# Antibody Fv variants against L,D-transpeptidase 1 of Mycobacterium tuberculosis

Target, the catalytic domain of L,D-transpeptidase 1: LIGVASISAHTFTVSRNGEVLRTMPASLGKPSRPTPIGSFHAMSKERTVVMDSRTIGIPLNSSDGYLLTAHYAVRVTWSGVYVHSAPWSVNSQGYANVSHGCINLSPDNAAWYFDAVTVGDPIEVV

Starting antibody Fv: VH: QVQLVQSGAEVKKPGASVKVSCKASGYTFTKHWMHWVRQAPGQGLEWMGYIFPKNGVAKYNEKFKGKATMTSDTSASTAYMELSSLRSDDTAVYYCARLGDSRRVGFAYWGQGTTVTVSS VL: DIVMTQSPSTLSASVGDRVTITCKASQSIYRSLAWYQQKPGKAPKLLISDASTLQSGVPSRFSGSGSGTEFTLTISSLQPDDFATYFCQQGTLDSATFGQGTKLEIK

Computed backbone of the complex, before any changes:
Amino acid sequence: LIGVASISAHTFTVSRNGEVLRTMPASLGKPSRPTPIGSFHAMSKERTVVMDSRTIGIPLNSSDGYLLTAHYAVRVTWSGVYVHSAPWSVNSQGYANVSHGCINLSPDNAAWYFDAVTVGDPIEVV
Amino acid sequence: QVQLVQSGAEVKKPGASVKVSCKASGYTFTKHWMHWVRQAPGQGLEWMGYIFPKNGVAKYNEKFKGKATMTSDTSASTAYMELSSLRSDDTAVYYCARLGDSRRVGFAYWGQGTTVTVSS
Amino acid sequence: DIVMTQSPSTLSASVGDRVTITCKASQSIYRSLAWYQQKPGKAPKLLISDASTLQSGVPSRFSGSGSGTEFTLTISSLQPDDFATYFCQQGTLDSATFGQGTKLEIK
Repeated sequence: LIGVASISAHTFTVSRNGEVLRTMPASLGKPSRPTPIGSFHAMSKERTVVMDSRTIGIPLNSSDGYLLTAHYAVRVTWSGVYVHSAPWSVNSQGYANVSHGCINLSPDNAAWYFDAVTVGDPIEVV
Repeated sequence: QVQLVQSGAEVKKPGASVKVSCKASGYTFTKHWMHWVRQAPGQGLEWMGYIFPKNGVAKYNEKFKGKATMTSDTSASTAYMELSSLRSDDTAVYYCARLGDSRRVGFAYWGQGTTVTVSS
Repeated sequence: DIVMTQSPSTLSASVGDRVTITCKASQSIYRSLAWYQQKPGKAPKLLISDASTLQSGVPSRFSGSGSGTEFTLTISSLQPDDFATYFCQQGTLDSATFGQGTKLEIK
């Protein structure tokens, strides 16, 4: 399984053996906190992860702070960029990049990818 | 409880190859990435790459592509690193290492190291 | 690639001294930095993860601080066991880069 996240298209496209299985609306990192471009792997899968802005140096009480629970999370980087369910950004998915670096999907799409992906599968960010 | 035990020191001539082993215990071997780090005599640490033992997916530091080959044997809970076409500047201590349980930055678990000496 | 620069390269100090080792990253790594201690003939020992999180079993005289591009390791009152080489390491993406090391020697 290969996942391709497009910063400019606001999509996450999953294919297998050259066949596109699903193209999903996505919201990636905002310009001040971009999703890193590159070739990665699905590092781990966690059904639930606590996302805490303090782990990247942002106080909870700042306007950019957050403390939230993400579901169906697939880790992309060791620092904690994930592909995950983000019901709070569904209106931005496919249209704008509003996250702090993570690849936000609708709950249904995140669950689908979580069930389909194997640790080690490629994840490309373009 | 987590232990990484490496194979013993090796002395090799230029042009030979060597295969270093790293036997893991105290955790589920197939659920964690294994990293390799080298240290030339009197030098700092260099990250060489990682492997996921369950499926053999690996990434190499560009410096070691073509030099190093990482593999694993899940039935023996053992990771391997093979160095080919050895040169004198491949003389180093080679470590296997694993991230802590949080999977965030920091190798919490290290093998004891395997000294590889390449001399004519 | 992200380059990690440590300073100083060598530090001479006495038991009881407060010492500070600095690590700079070529670009923001947020808080994705680890510190290690290494004694001759031994594997590195993880002291601190995530810039400031002290690892289990590490004495409280060790502390880490910083975010973004500048980080420090501080030993508040140097003990004989603390003479060693110290490394920082970034691991923001899917690779790792170590600093060049700081050798802490007895004065």

The site includes a target loop carrying W78 and S79, strand residues S39 to S44, R75 and G120, and a helical patch at T55 and I56. The starting heavy chain covers target H41, M43, W78 and V119. The light chain meets the W78 loop with CDR-L3 and the helical patch with CDR-L1. Numbering is sequential along each chain.

All structures and binding outcomes here are predicted by a model, not measured. Each step mutates the best design so far, called the incumbent, and is compared with it.

## 1. Heavy-chain Y50→Q

Y50, in CDR-H2, hydrogen-bonds to target H41 and lies against M43 and W78. The glutamine variant scores far below the incumbent. Q50 only grazes target H41 and W78, and heavy-chain W33 loses its packing against target M43, W78 and G120. The tyrosine ring probably both fills this space and supports its neighbour.

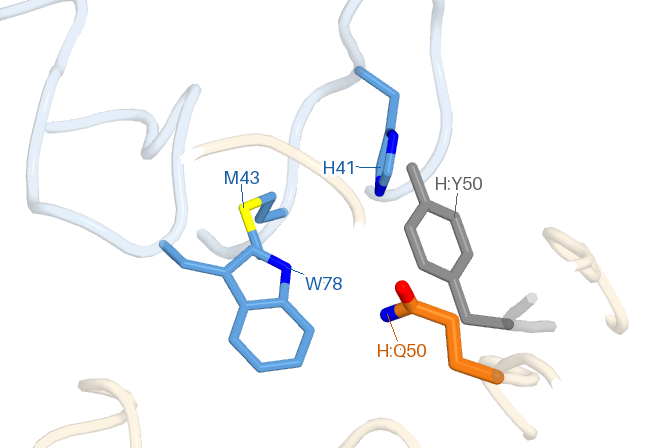
Heavy-chain Y50→Q with target H41, M43 and W78, showing the old side chain in gray, the new in orange and target residues in blue. The close-ups each come from a single predicted structure, whose polar contacts are dashed; the description keeps to bonds found in a majority of the models.

## 2. Heavy-chain R104→H

R104, in CDR-H3, hydrogen-bonds to the backbone of target S79 but sits near the like charge of target R75. The score is essentially unchanged, and the incumbent stays. H104 makes no lasting contact, while heavy-chain R103 bonds to the target V50 backbone and now approaches R75 itself. The loop may simply trade one comparable arrangement for another.

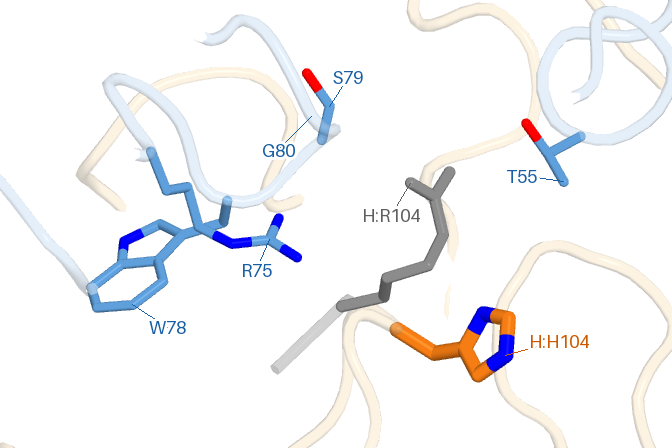
Heavy-chain R104→H with target T55, R75, W78, S79 and G80.

## 3. Light-chain D94→Y

D94, in CDR-L3, rests against target F40 and M43, and its backbone hydrogen-bonds to W78. Tyrosine brings a large predicted loss. It keeps the target F40 and W78 contacts but leaves M43, and heavy-chain R104 loses its bond to target S79. The ring may be too bulky for a space that accommodates the short aspartate.

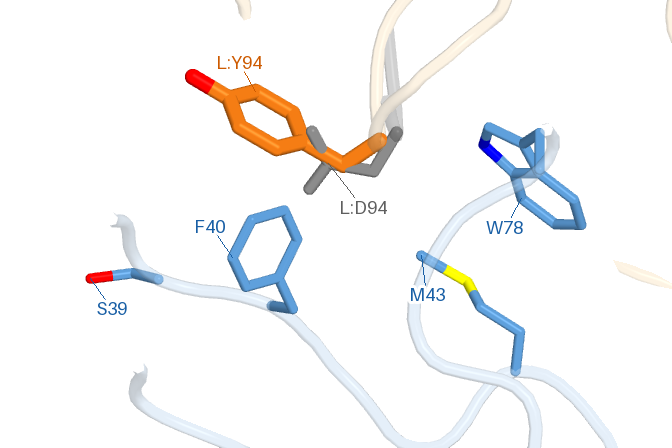
Light-chain D94→Y with target S39, F40, M43 and W78.

## 4. Heavy-chain V105→P

V105, in CDR-H3, only brushes target W78. Proline scores slightly above the incumbent and is carried forward. It sits against target W78 and S79, and light-chain T92 also gains packing with S79. Proline restricts the backbone, so it may steady a loop shape that fits this surface.

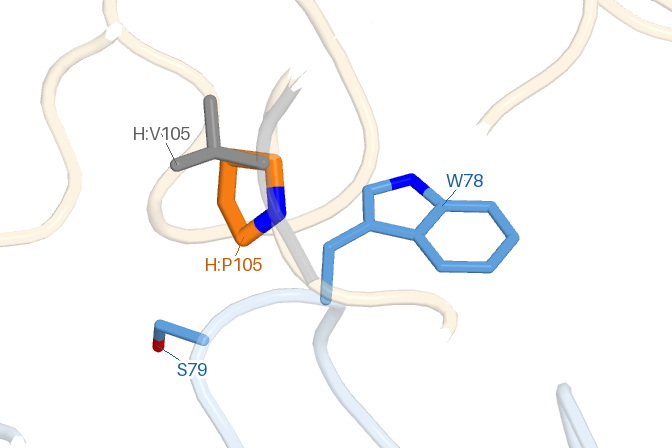
Heavy-chain V105→P with target W78 and S79.

## 5. Heavy-chain R103→V

R103, in CDR-H3, lies against target S44. The valine variant is inferior by the score. V103 contacts target W78 instead, while heavy-chain S102 loses its backbone hydrogen bond to target R75 and heavy-chain P105 comes away from target S79. A short, branched side chain seems to seat the loop less well than the long, flexible arginine.

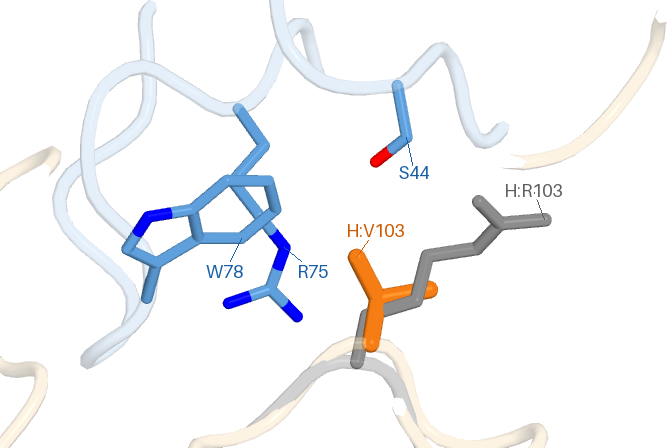
Heavy-chain R103→V with target S44, R75 and W78.

## 6. Heavy-chain R103→T + light-chain L93→M

Heavy-chain R103 touches target S44. Light-chain L93, in CDR-L3, touches target P36 and shares a backbone hydrogen bond with W78. The pair scores far below the incumbent.

M93 keeps the leucine's contacts and adds target F40, and T103 packs and bonds with target R75. However, heavy-chain S102 and R104 lose hydrogen bonds, and heavy-chain P105 leaves target W78. This suggests a disturbed CDR-H3, though neither mutation is isolated.

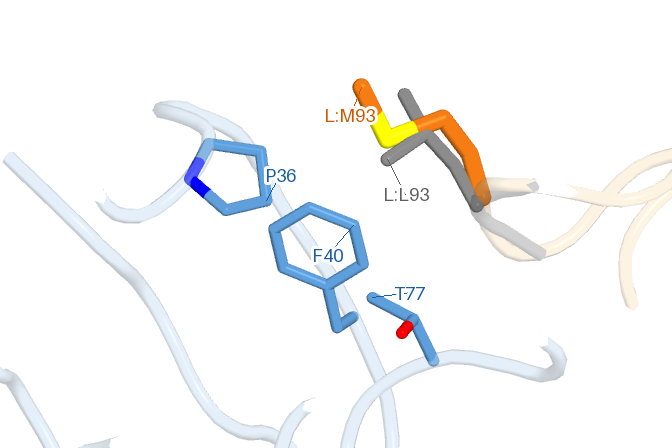
Light-chain L93→M with target P36, F40 and T77.

## 7. Heavy-chain W33→F + light-chain S32→F

Heavy-chain W33, in CDR-H1, spans target H41, M43, W78, V119 and G120 and hydrogen-bonds to the M43 backbone. Light-chain S32, in CDR-L1, scarcely reaches target S79. The result is a predicted loss.

F33 retains only target H41, while F32 gains packing with target T55 and S79. Phenylalanine lacks tryptophan's breadth and its ring NH donor, which plausibly outweighs the new light-chain contacts, but the two effects cannot be separated.

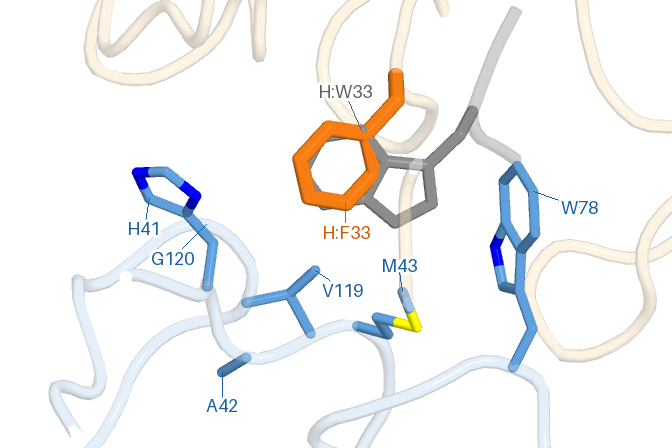
Heavy-chain W33→F with target H41, A42, M43, W78, V119 and G120.

## 8. Heavy-chain R103→H + heavy-chain P105→S

R103 contacts target S44, and P105 rests on target W78 and S79. This variant scores below the incumbent. H103 touches target T55 and hydrogen-bonds to R75, S105 has no stable contact, and heavy-chain W33 loses target H41 and W78. Removing the proline may loosen the loop, although either mutation could cause the shift.

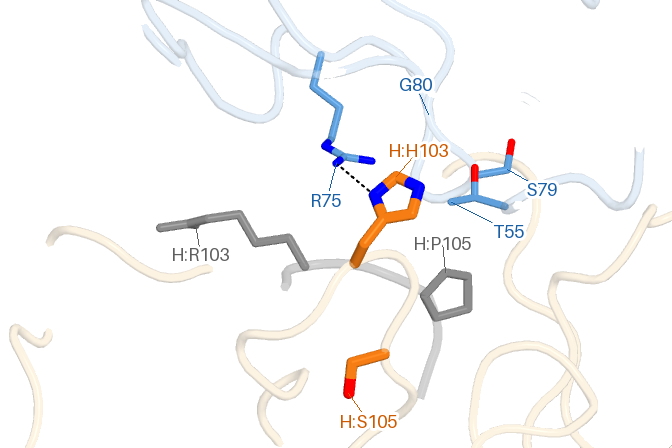
Heavy-chain R103→H + P105→S with target T55, R75, S79 and G80, the old binder overlaid on the new pose.

## 9. Heavy-chain Y50→M + light-chain L93→S

Heavy-chain Y50 bonds to target H41 and touches M43 and W78. Light-chain L93 meets target P36 and the W78 backbone. The combination is far inferior by the score. The model cannot place this binder reliably, so no contacts can explain the result. Losing an aromatic ring and a nonpolar side chain near target W78 is a plausible cause.

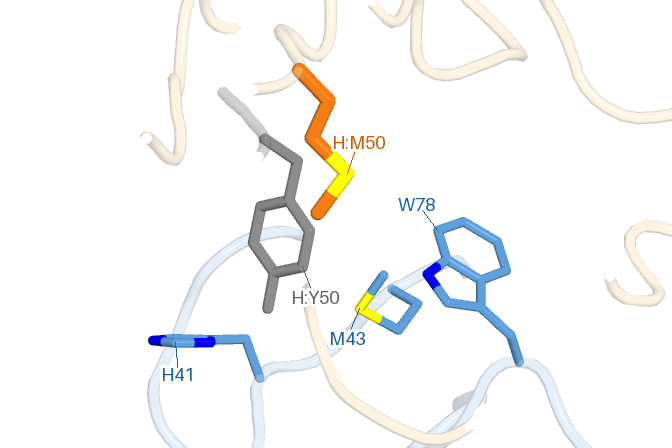
Heavy-chain Y50→M with target H41, M43 and W78.

## 10. Light-chain Y30→M

Y30, in CDR-L1, leans on target I56. Methionine scores about level with the incumbent and is not retained. M30 keeps the same contact, while gains and losses appear elsewhere. Target I56 appears to accept a nonpolar partner without needing a ring.

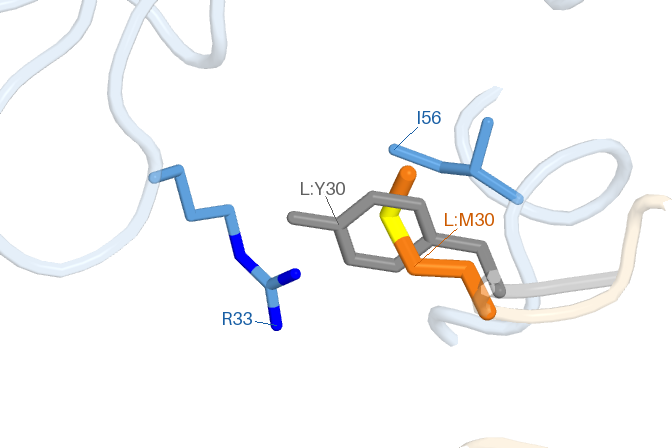
Light-chain Y30→M with target R33 and I56.

## 11. Heavy-chain R103→H + light-chain G91→F

Heavy-chain R103 lies against target S44, and light-chain G91, in CDR-L3, skims target W78 and S79. Together the mutations give a large predicted loss.

F91 presses against target W78, which H103 only grazes. Heavy-chain H35 loses target W78, and heavy-chain W33 and V57 lose target H41. The heavy chain seems to be displaced, but this step alone cannot say which mutation is responsible.

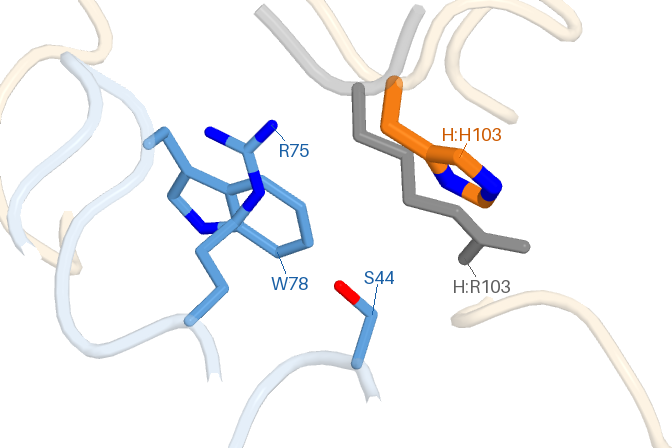
Heavy-chain R103→H with target S44, R75 and W78.

## 12. Light-chain R31→V

R31, in CDR-L1, stretches across target T55, I56 and G57. The valine variant is superior by the score and becomes the incumbent. V31 touches only target T55, which heavy-chain R104 now also reaches. A compact, uncharged residue may leave room for that arginine, so wider contact by one side chain need not be better.

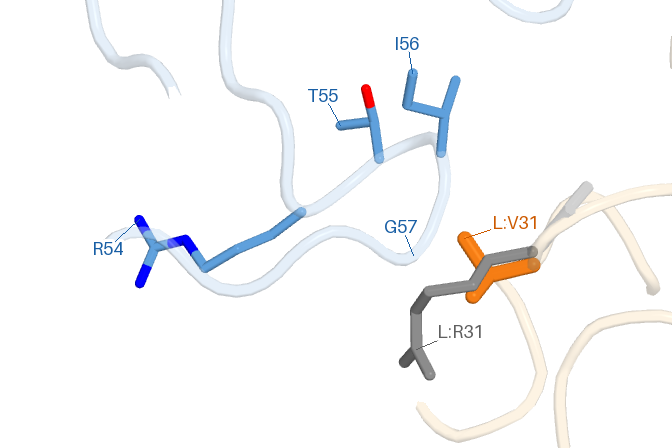
Light-chain R31→V with target R54, T55, I56 and G57.

## 13. Heavy-chain R104→K

R104 now lies against target T55 as well as bonding to the S79 backbone. Lysine scores below the incumbent. K104 merely brushes target W78, and heavy-chain H35 and Y50 lose their packing there, although heavy-chain R103 gains a salt bridge to target E46.

Positive charge alone is apparently insufficient. Histidine is tolerated in step 2, so the cost may lie in the disturbance around target W78, or in losing the T55 contact that the earlier design lacks.

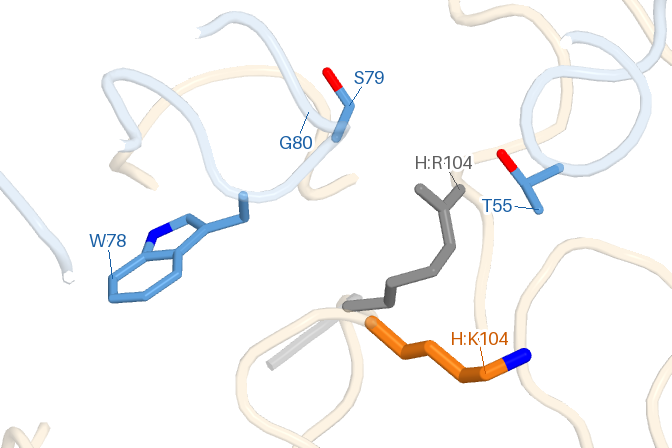
Heavy-chain R104→K with target T55, W78, S79 and G80.

## 14. Light-chain T92→Y + light-chain S95→T

In CDR-L3, T92 hydrogen-bonds through its backbone to target S79, and S95 has only marginal contact with target W78. The pair yields a slight predicted gain, and both mutations are carried forward.

Y92 still bonds to target S79 but loses the backbone-to-backbone link, and T95 remains marginal. Light-chain L93 gains target F40, while heavy-chain Y50 loses target W78. These contacts do not clearly explain the gain, and neither mutation can take sole credit.

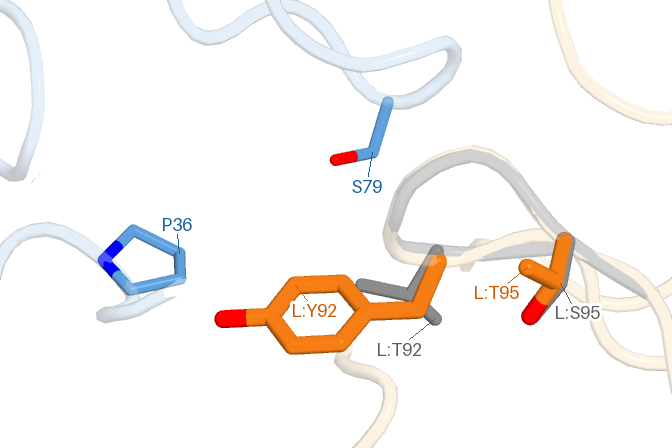
Light-chain T92→Y + S95→T with target P36 and S79.

## 15. Light-chain Y30→L

Y30 still rests on target I56. Leucine makes no appreciable difference to the score, so tyrosine stays. L30 preserves the contact, and heavy-chain Y50 regains target W78. As with methionine, nonpolar contact seems sufficient at this position.

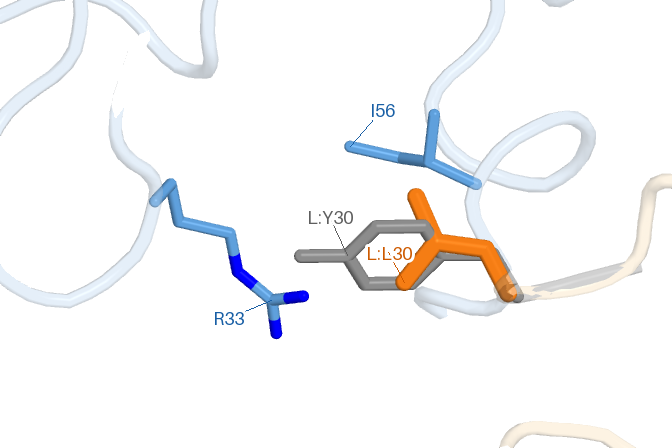
Light-chain Y30→L with target R33 and I56.

## 16. Light-chain G91→F

G91, in faint contact with target W78 and S79, is now mutated alone. The variant roughly ties with the incumbent, which stays. F91 lies against target W78 and forms a backbone hydrogen bond with S79, but heavy-chain S102 and R104 lose their bonds to target R75 and S79, respectively. These changes may cancel.

The loss in step 11 therefore more likely involves heavy-chain R103→H, alone or in combination, although the incumbents differ.

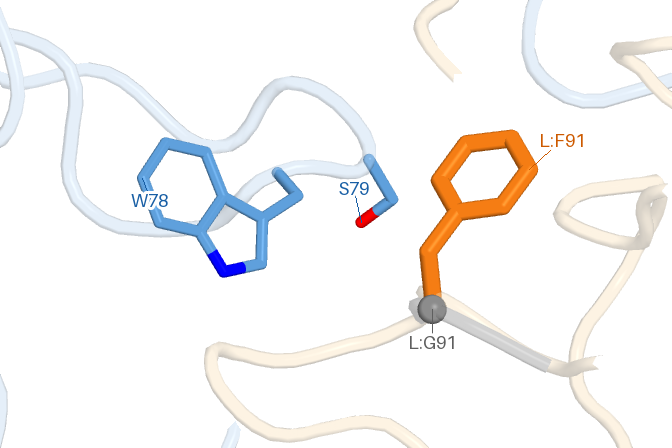
Light-chain G91→F with target W78 and S79.

## The final design and what the target wants

The best design is the incumbent from step 14, carrying heavy-chain V105→P and light-chain R31→V + T92→Y + S95→T. It scores far above the start, and its interface is predicted with confidence.

Final sequence: VH: QVQLVQSGAEVKKPGASVKVSCKASGYTFTKHWMHWVRQAPGQGLEWMGYIFPKNGVAKYNEKFKGKATMTSDTSASTAYMELSSLRSDDTAVYYCARLGDSRRPGFAYWGQGTTVTVSS VL: DIVMTQSPSTLSASVGDRVTITCKASQSIYVSLAWYQQKPGKAPKLLISDASTLQSGVPSRFSGSGSGTEFTLTISSLQPDDFATYFCQQGYLDTATFGQGTKLEIK

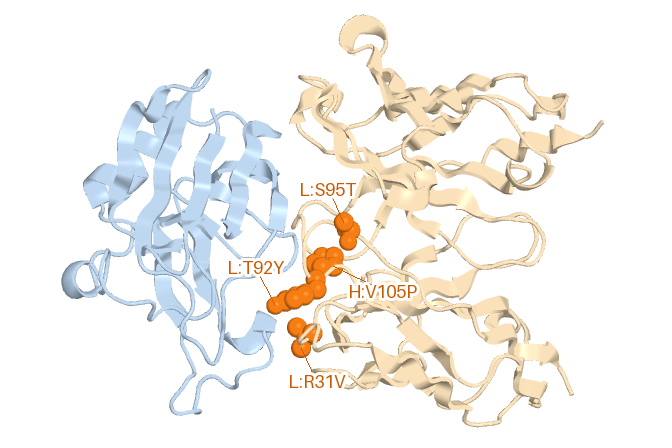
The whole final complex, with the target in pale blue, the binder in pale orange and side chains that differ from the start as orange spheres.

The predictions favor an aromatic core with hydrogen-bonding groups over target H41 and M43, supplied by heavy-chain W33 and Y50. Heavy-chain W33, H35, L99 and P105 surround target W78, with proline slightly preferred to valine at 105. In CDR-H3, the predictions also favor arginine at heavy-chain 103, beside target S44, and arginine over lysine at 104, beside target T55 and S79.

On the light chain, the favored design uses the backbone of positions 92 to 94 to bond with target W78 and S79. Light-chain L93 covers target P36 and F40, and the short light-chain D94 fits against target F40 and M43. At the helical patch, compact valine is preferred to arginine at light-chain 31, while light-chain 30 accepts tyrosine, methionine or leucine.

The predictions argue against replacing heavy-chain Y50, shortening heavy-chain R103 or placing a bulky ring at light-chain 94, and less directly against shrinking heavy-chain W33. New contacts appear in many variants that score below their incumbent, so each mutation is best judged by what it also displaces around target H41, M43 and W78.